The binder covers a surface of the magnesium and cobalt transport protein CorA, from an unclassified Paenibacillus, where helices and adjoining loops present a mixture of aromatic and charged side chains. It is a nanobody, and it reaches this surface with all three of its binding loops, CDR1, CDR2 and CDR3. All structures and outcomes described here are computed, not measured.

Target sequence: MSELSPKERLYWLMELLIRKEIETSKFCDEFYQTYEHDLNEDLSDIEKTLFMEISHKGSRFSEFHEDHLQYPGVYVTDLDIRSLVLDSWTKLKGR

Starting nanobody: QVQLQESGGGLVQAGGSLRLSCAASGNSLSFRYMGWYRQAPGKEREFVAGIDLDGITIYADSVKGRFTISRDNAKNTVYLQMNSLKPEDTAVYYCAVAYRMTSYPGNGGLYWGQGTQVTVSS

The two are predicted to dock like this:
């Protein structure tokens, strides 16, 4: 059995999030790890753009409601992450 | 395998200042979030200040206006300038890094330093 490459793992994580099979906080952390530290292969221009945006926005995600209240304008919501991932998936897999 | 090296702690009189530093090192790791937390004897660890890679900062209410967090991204180092220190600021100060911004010390994504003692005498 072959293991997923880091790029294949990025797509797999996105699919898990869309299917609601991974918590958003865990998605954000694992996507960051895979994109920023594990990736060892070339990406297309669209992949670079979309994966970077997901990683960046994910670093501002908090599952804690109090963070959003205490620090307005700092955090992104669960809906923000899910919408970005779904839109990105459509562009990457779209036809 | 992130390693955090804290420095700058010590004994200071009330009203004085200290500057804490924490360098993060490890095999090509990059952390978007760096933060400072503290723990006084018999108390839970609490959030002090945090900063992300873009310079966005968050502060606990108890330190706003007195403490300033900053970072040098080229050195992968975070600083805490502590002015107008009070005896209530006495604690072990921990730096921490993570992929995501958080004020919660119980968050499982935090990697912790060993801490540096700050003691503010009256």
């Amino acid at each position: 059995m072959s293991e997923l490459s880091p790029k294949e793992r990025l797509y797999w994580l996105m699919e898990l999030l869309i299917r609601k099979e991974i918590e958003t906080s865990k998605f954000c952390d694992e996507f960051y790890q895979t994109y920023e530290h594990d990736l060892n292969e070339d990406l297309s221009d669209i992949e670079k753009t979309l994966f970077m945006e997901i990683s960046h926005k994910g670093s501002r995600f908090s599952e804690f409601h109090e963070d959003h209240l205490q620090y307005p304008g700092v955090y992104v919501t669960d809906l923000d992450i899910r919408s970005l991932v779904l839109d990105s998936w459509t562009k990457l897999k779209g036809r | 395998q992130v390693q955090l090296q804290e420095s700058g702690g010590g004994l200071v009189q009330a009203g004085g200042s200290l500057r804490l530093s924490c360098a993060a090192s490890g095999n090509s790791l990059s952390f978007r979030y760096m933060g400072w937390y503290r723990q006084a004897p018999g108390k839970e660890r609490e959030f002090v200040a945090g900063i992300d890679l873009d310079g966005i900062t968050i502060y606990a209410d108890s330190v706003k206006g007195r403490f300033t967090i900053s970072r040098d991204n080229a050195k992968n180092t975070v600083y805490l300038q502590m002015n107008s220190l009070k005896p209530e600021d006495t604690a072990v100060y921990y730096c921490a890094v993570a992929y995501r911004m958080t004020s919660y010390p119980g968050n499982g994504g935090l990697y912790w330093g060993q801490g540096t003692q700050v003691t503010v005498s009256s």

Numbering runs sequentially along each chain and follows no antibody scheme. Target residues are identified as CorA's, and all others belong to the nanobody. Each step modifies the running best, initially the starting design.

## Step 1: I56V and M101L

I56 in CDR2 rests against CorA R60 and V74. M101 in CDR3 lies on CorA Y75 and forms a backbone-to-backbone hydrogen bond with CorA S59. Substituting valine and leucine, respectively, is computed to be unfavorable, so the starting design stays. Both new residues keep the same partners, and the contacts do not explain the loss.

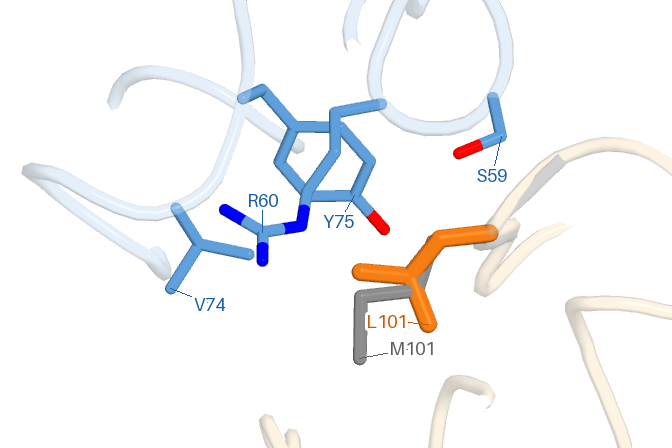
M101L beside CorA S59, R60, V74 and Y75, with the old side chain gray, the new one orange and target residues blue. These views use one predicted model apiece and draw its polar contacts as dashes; only those that persist from model to model count as bonds in the text.

## Step 2: R32P and I56L

Proline replaces R32 in CDR1, which touches CorA Y32 and hydrogen-bonds to CorA H56 and S59, while leucine replaces I56 beside CorA R60 and V74. The pair is predicted to be neutral and is not retained. L56 keeps its partners, and P32 lies against CorA Y32 and S59 without the arginine's hydrogen bonds. Shifts elsewhere, including new contacts from R100 to CorA C28 and F61, may compensate.

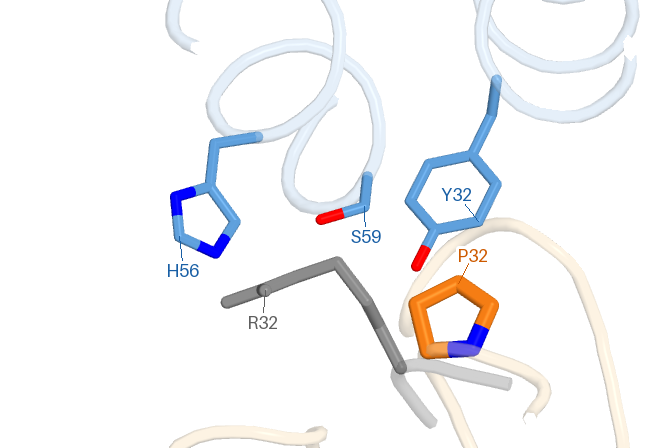
R32P beside CorA Y32, H56 and S59.

## Step 3: I58W and R100Y

I58 in CDR2 contacts CorA Y71 and V74. R100 in CDR3 forms salt bridges with CorA D29 and E63 and a hydrogen bond to the backbone of CorA F61. The predicted effect of making both aromatic is strongly negative, and the variant is dropped. It has no reliable modelled placement. Tyrosine cannot reproduce the salt bridges, a plausible cause, although the bulky tryptophan may contribute.

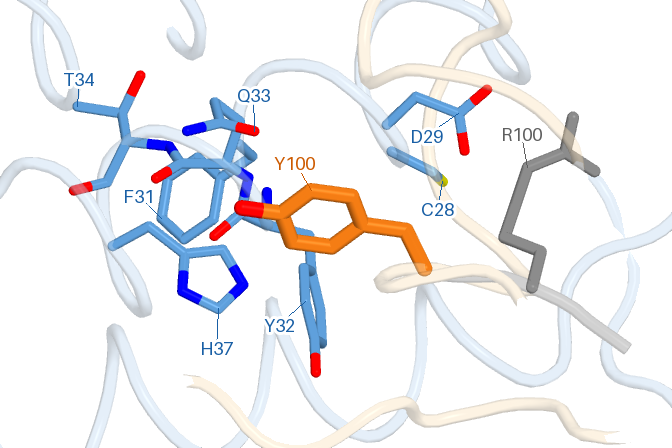
R100Y superimposed on the earlier design's pose, near CorA C28, D29, Y32 and Q33.

## Step 4: I56E and Y99Q

Glutamate replaces I56 next to CorA R60 and V74. Glutamine replaces Y99 in CDR3, whose ring lies among CorA D29, Y32, Q33 and H37 and which hydrogen-bonds to that Q33. The combination is predicted to be strongly deleterious and is discarded. Q99 retains only CorA Y32, and E56 gains no salt bridge with CorA R60. Lost aromatic packing probably matters, as may a charge beside the nonpolar CorA V74.

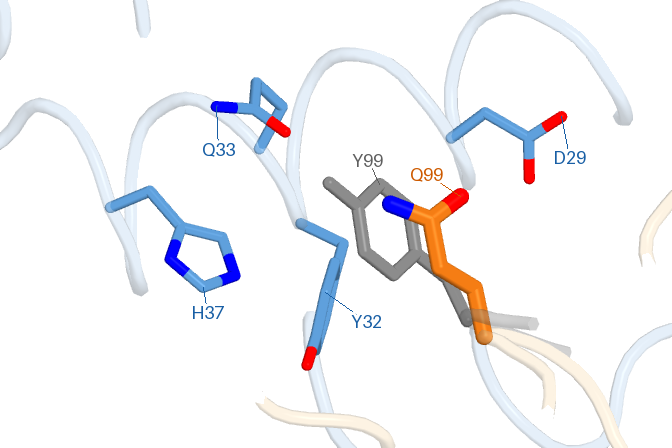
Y99Q among CorA D29, Y32, Q33 and H37.

## Step 5: L29F and I58V

This step enlarges L29, a CDR1 residue touching CorA H37, and shortens I58, which touches CorA Y71 and V74. It is computed to be highly unfavorable, leaving the running best unchanged. The complex is too uncertain to interpret, so crowding at position 29 and looser packing at 58 are only possibilities.

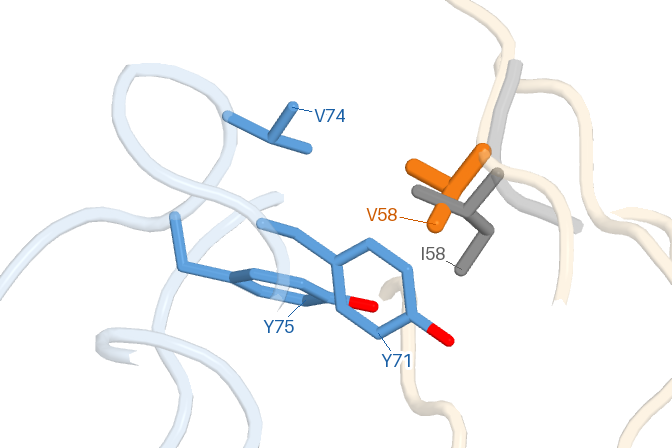
I58V near CorA Y71, V74 and Y75.

## Step 6: D52E and Y99I

D52 in CDR2, salt-bridged to CorA R60, becomes the longer glutamate, and Y99, spread over CorA D29, Y32, Q33 and H37, becomes isoleucine. The predicted effect is strongly negative, and neither is kept. No dependable binding geometry emerges. As in step 4, removing the broad ring is a likely cost, but its share cannot be separated.

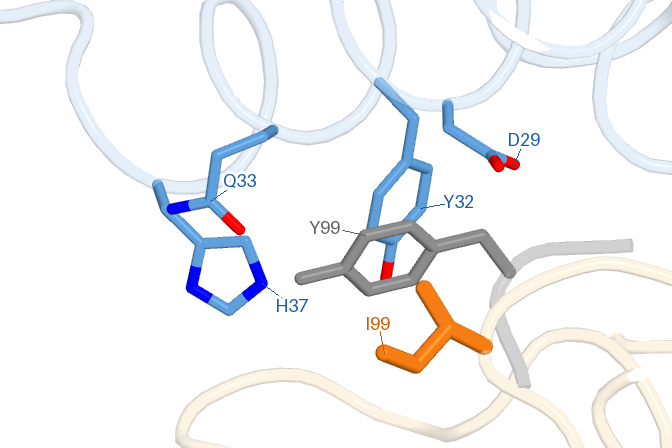
Y99I among CorA D29, Y32, Q33 and H37.

## Step 7: Y99V and R100Y

Two CDR3 neighbors change together: Y99, which covers the patch around CorA Y32, and R100, which pairs with CorA D29 and E63. The variant is predicted to be severely deleterious and is set aside. Its position on CorA is unresolved, plausibly because aromatic packing and charge pairing are removed at once.

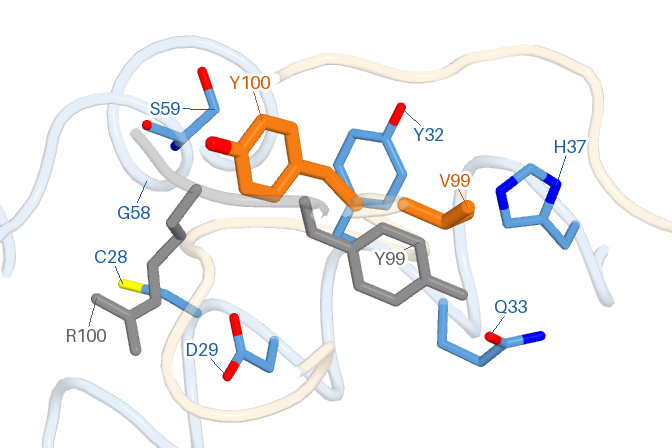
Y99V and R100Y overlaid on the earlier design's pose, near CorA D29, Y32, H37 and S59.

## Step 8: S28Y and F31I

In CDR1, S28 has no persistent target contact and F31 only grazes CorA Y32. Their replacement by tyrosine and isoleucine is computed to be unfavorable and is not carried forward. Y28 just reaches CorA H37, while I31 still grazes CorA Y32. These marginal contacts offer no explanation, though the loop's own shape might be affected.

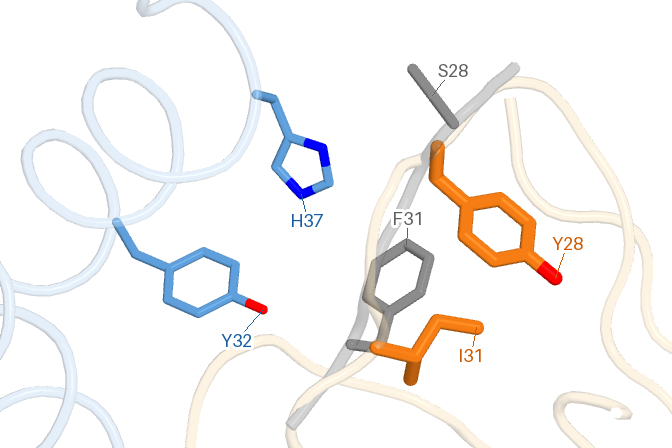
S28Y and F31I near CorA Y32 and H37.

## Step 9: S28G and Y104R

Glycine replaces S28, which lacks a steady partner, and arginine replaces Y104, a CDR3 residue lying against CorA F64 and D67. The pair is predicted to be beneficial and becomes the running best. R104 preserves the contact with CorA F64 and adds a salt bridge to CorA D67, while G28 only brushes CorA H37. Elsewhere, S103 loses its hydrogen bond to CorA D67, but Y99 gains one to CorA H37 and the M101 backbone gains one to CorA Y75. Arginine probably suits this acidic edge by combining a long packing surface with a positive tip, although glycine's flexibility may also help.

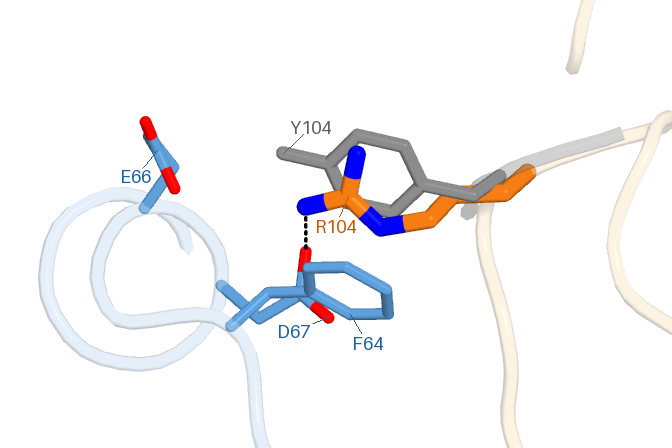
Y104R beside CorA F64, E66 and D67.

## Step 10: M101I and S103P

M101 rests on CorA Y75, with backbone hydrogen bonds to CorA S59 and Y75, and S103 now only skims CorA D67, Y71 and Y75. With isoleucine and proline at these CDR3 positions, the predicted effect is positive, and both join the running best. I101 keeps the backbone bonds and extends its packing to CorA R60 and V74, while P103 settles against CorA D67 and Y71. Y59 loses its backbone hydrogen bond to CorA Y71. A branched side chain and a proline ring both restrict the backbone, so they may steady the loop as well as fill space.

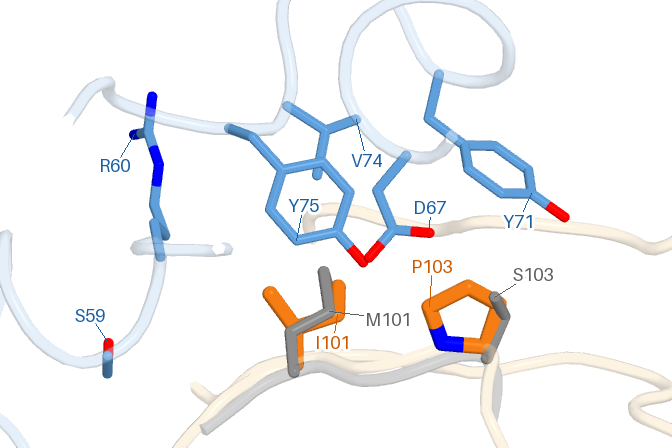
M101I and S103P near CorA S59, R60, D67, Y71, V74 and Y75.

## Step 11: R32P and Y99N

R32, hydrogen-bonded to CorA Y32, H56 and S59, becomes proline, and Y99, now bonded to CorA Q33 and H37, becomes asparagine. This is computed to be unfavorable, so the step 10 design stands. P32 touches CorA Y32 and S59. N99 touches CorA Y32 and bonds to the backbone of CorA D29, but no longer reaches CorA Q33 or H37. Because R32P was tolerated in step 2, the missing ring is the likelier cause.

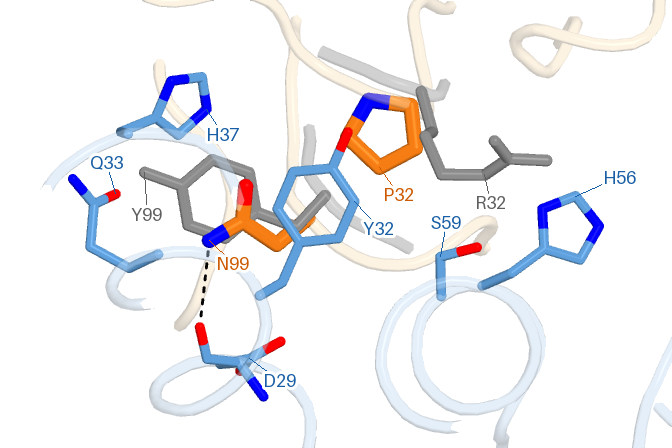
R32P and Y99N near CorA D29, Y32, Q33, H37, H56 and S59.

## Step 12: Y99N and I101Y

Asparagine replaces Y99 on the patch around CorA Y32, and tyrosine replaces I101 against CorA R60, V74 and Y75. Together they are predicted to be strongly deleterious and are rejected. N99 holds only CorA Y32. Y101 keeps its packing partners but loses the backbone hydrogen bond to CorA Y75. The larger loss than in step 11 suggests that a ring fits poorly at 101, though that substitution is not isolated.

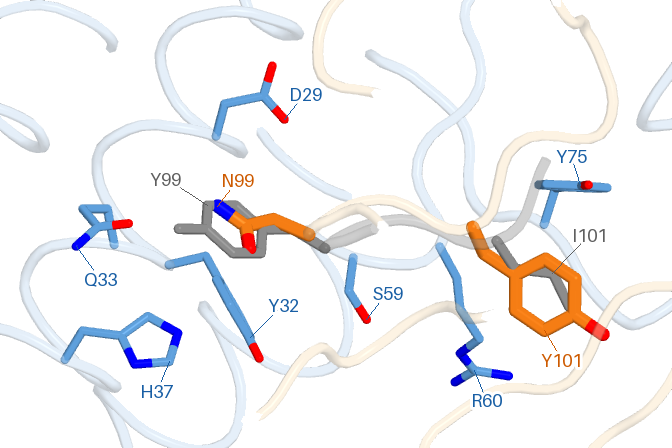
Y99N and I101Y near CorA Y32, Q33, H37, S59, R60 and Y75.

## Step 13: R32P and L53R

Proline replaces R32 beside CorA Y32, H56 and S59, and arginine replaces L53, a CDR2 residue with no steady target contact. The outcome is predicted to be neutral, and the running best is unchanged. R53 gains a hydrogen bond to CorA Y32 and a salt bridge to CorA E36. These may merely offset the lost hydrogen bonds of R32, along with those from S30 to CorA Y32 and from Y99 to CorA Q33.

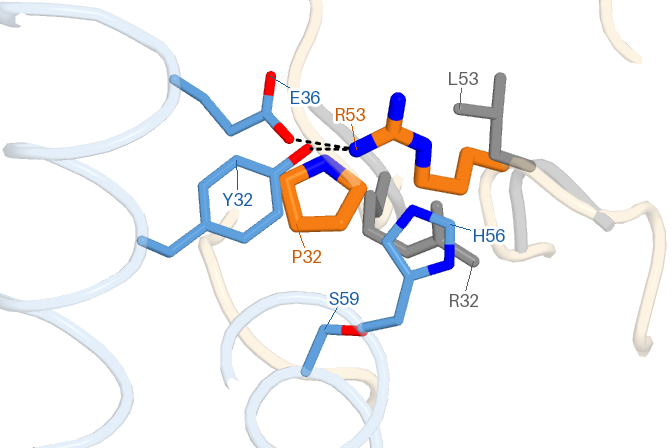
R32P and L53R beside CorA Y32, E36, H56 and S59.

## Step 14: Y99N and R100P

Y99 lies across CorA D29, Y32, Q33 and H37, and R100 bridges CorA D29 and E63. Exchanging them for asparagine and proline is computed to be highly unfavorable, and the pair is dropped. The nanobody cannot be placed with confidence. The likely costs are those of step 7, and proline may also distort the backbone here.

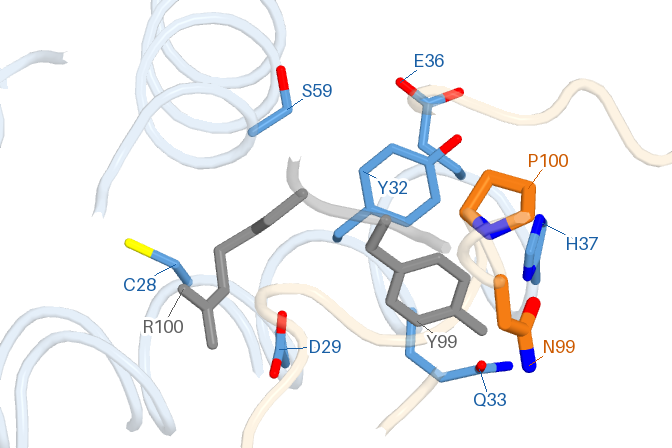
Y99N and R100P superimposed on the earlier design's pose, near CorA D29, Y32, Q33 and H37.

## Step 15: F31I and P103D

F31, in light contact with CorA Y32, becomes isoleucine, and P103, seated on CorA D67 and Y71, becomes aspartate. The predicted effect is strongly negative, so neither is adopted. No trustworthy arrangement is obtained. Aspartate could be repelled by CorA D67 and would relax the loop, but F31I also appeared in the unfavorable step 8.

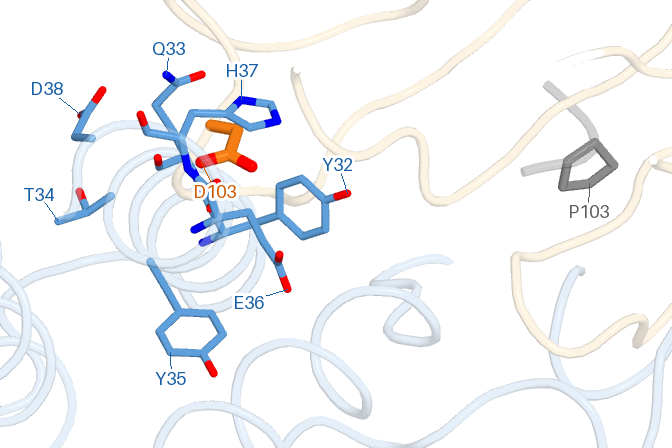
P103D overlaid on the earlier design's pose, with CorA Y32 through D38.

## Step 16: R32P and D52L

R32 hydrogen-bonds to CorA Y32, H56 and S59, whereas D52 by now has only a glancing contact with CorA R60. Substituting proline and leucine is computed to be favorable, giving a new running best. L52 lies against CorA R60, and P32 against CorA Y32 and S59. F31 gains contact with CorA H37 and R100 with CorA C28 and F61, while the hydrogen bonds lost in step 13 are lost again. Leucine probably uses the hydrocarbon stem of CorA R60, which the aspartate scarcely engaged. The earlier neutral pairs containing R32P point toward D52L, but the two may act together.

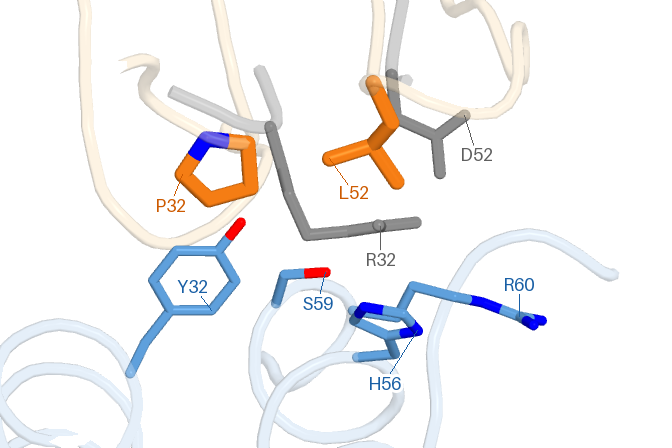
R32P and D52L beside CorA Y32, H56, S59 and R60.

## Step 17: P32T and I101T

Threonine replaces both P32, which touches CorA Y32 and S59, and I101, which rests on CorA V74 and Y75. The double substitution is predicted to be severely deleterious and is not kept. Its modelled contacts are too uncertain to read. Threonine is branched like isoleucine but smaller and polar, so branching alone may not suffice at 101; losing proline's rigidity could also matter.

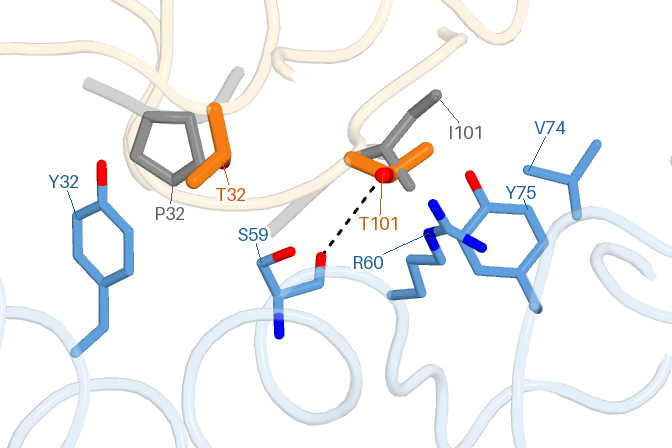
P32T and I101T near CorA Y32, S59, R60, V74 and Y75.

## Step 18: F31L and L52R

F31, now against CorA H37, becomes leucine, and L52, against CorA R60, becomes arginine. The predicted effect is strongly negative, and the running best stays. No well-defined complex results. Repulsion between R52 and CorA R60 is a reasonable inference, possibly compounded by losing the ring at 31.

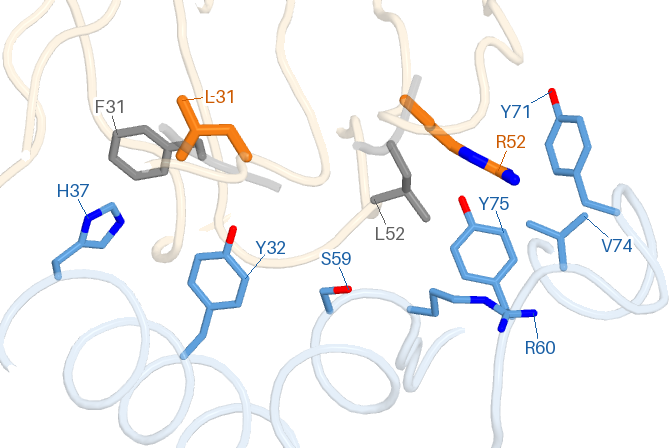
F31L and L52R near CorA Y32, H37, S59 and R60.

## Step 19: L29S and I101Y

Serine replaces L29 beside CorA H37, and tyrosine replaces I101 on CorA V74 and Y75. This pair is computed to be highly unfavorable and is discarded. The binding orientation is uncertain. Serine probably gives up leucine's packing, and tyrosine may be too bulky at 101, consistent with step 12.

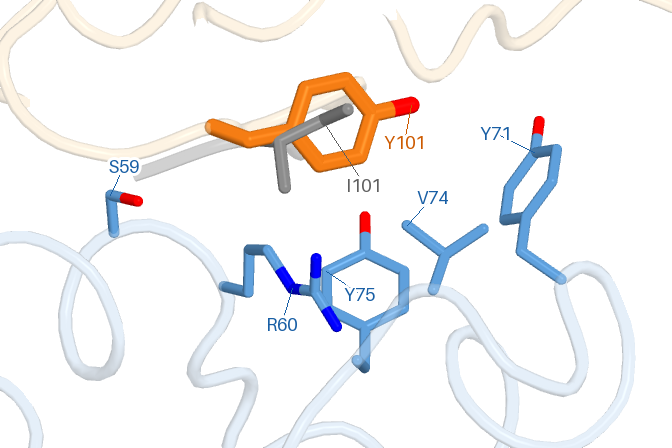
I101Y near CorA S59, R60, Y71, V74 and Y75.

## What the predictions favor

The overall best is the step 16 design, which carries S28G, R32P, D52L, M101I, S103P and Y104R. Relative to the start, their combined predicted effect is strongly positive, and the interface is modelled with confidence.

Final nanobody: QVQLQESGGGLVQAGGSLRLSCAASGNGLSFPYMGWYRQAPGKEREFVAGILLDGITIYADSVKGRFTISRDNAKNTVYLQMNSLKPEDTAVYYCAVAYRITPRPGNGGLYWGQGTQVTVSS

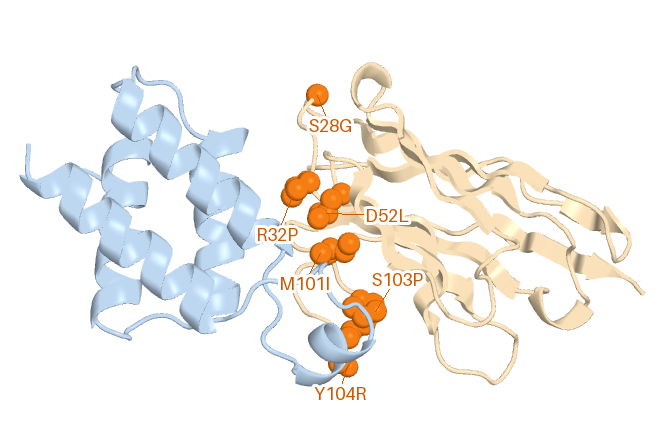
The final complex, with CorA pale blue, the nanobody pale orange and side chains that differ from the start as orange spheres.

The predictions favor an interface carried by CDR3. Tyrosine at 99 covers CorA D29, Y32, Q33 and H37, and arginine at 100 pairs with CorA D29 and E63; every variant replacing either fares worse. Position 101 appears to suit a compact hydrophobic residue, isoleucine in particular, that meets CorA V74 and Y75 while its backbone bonds to CorA S59. Proline at 103 fits against CorA D67 and Y71, and arginine at 104 complements CorA E66 and D67.

Around this core, the favored side chains are mostly nonpolar: L29 and F31 on CorA H37, P32 on CorA Y32 and S59, and L52, I56 and I58 across CorA R60, Y71 and V74. Because all substitutions come in pairs, single-position preferences remain inferences. With that limit, the predictions argue against removing the rings at 31 and 99 or the charge at 100, against tyrosine or threonine at 101, and against placing like charges beside CorA R60 or D67.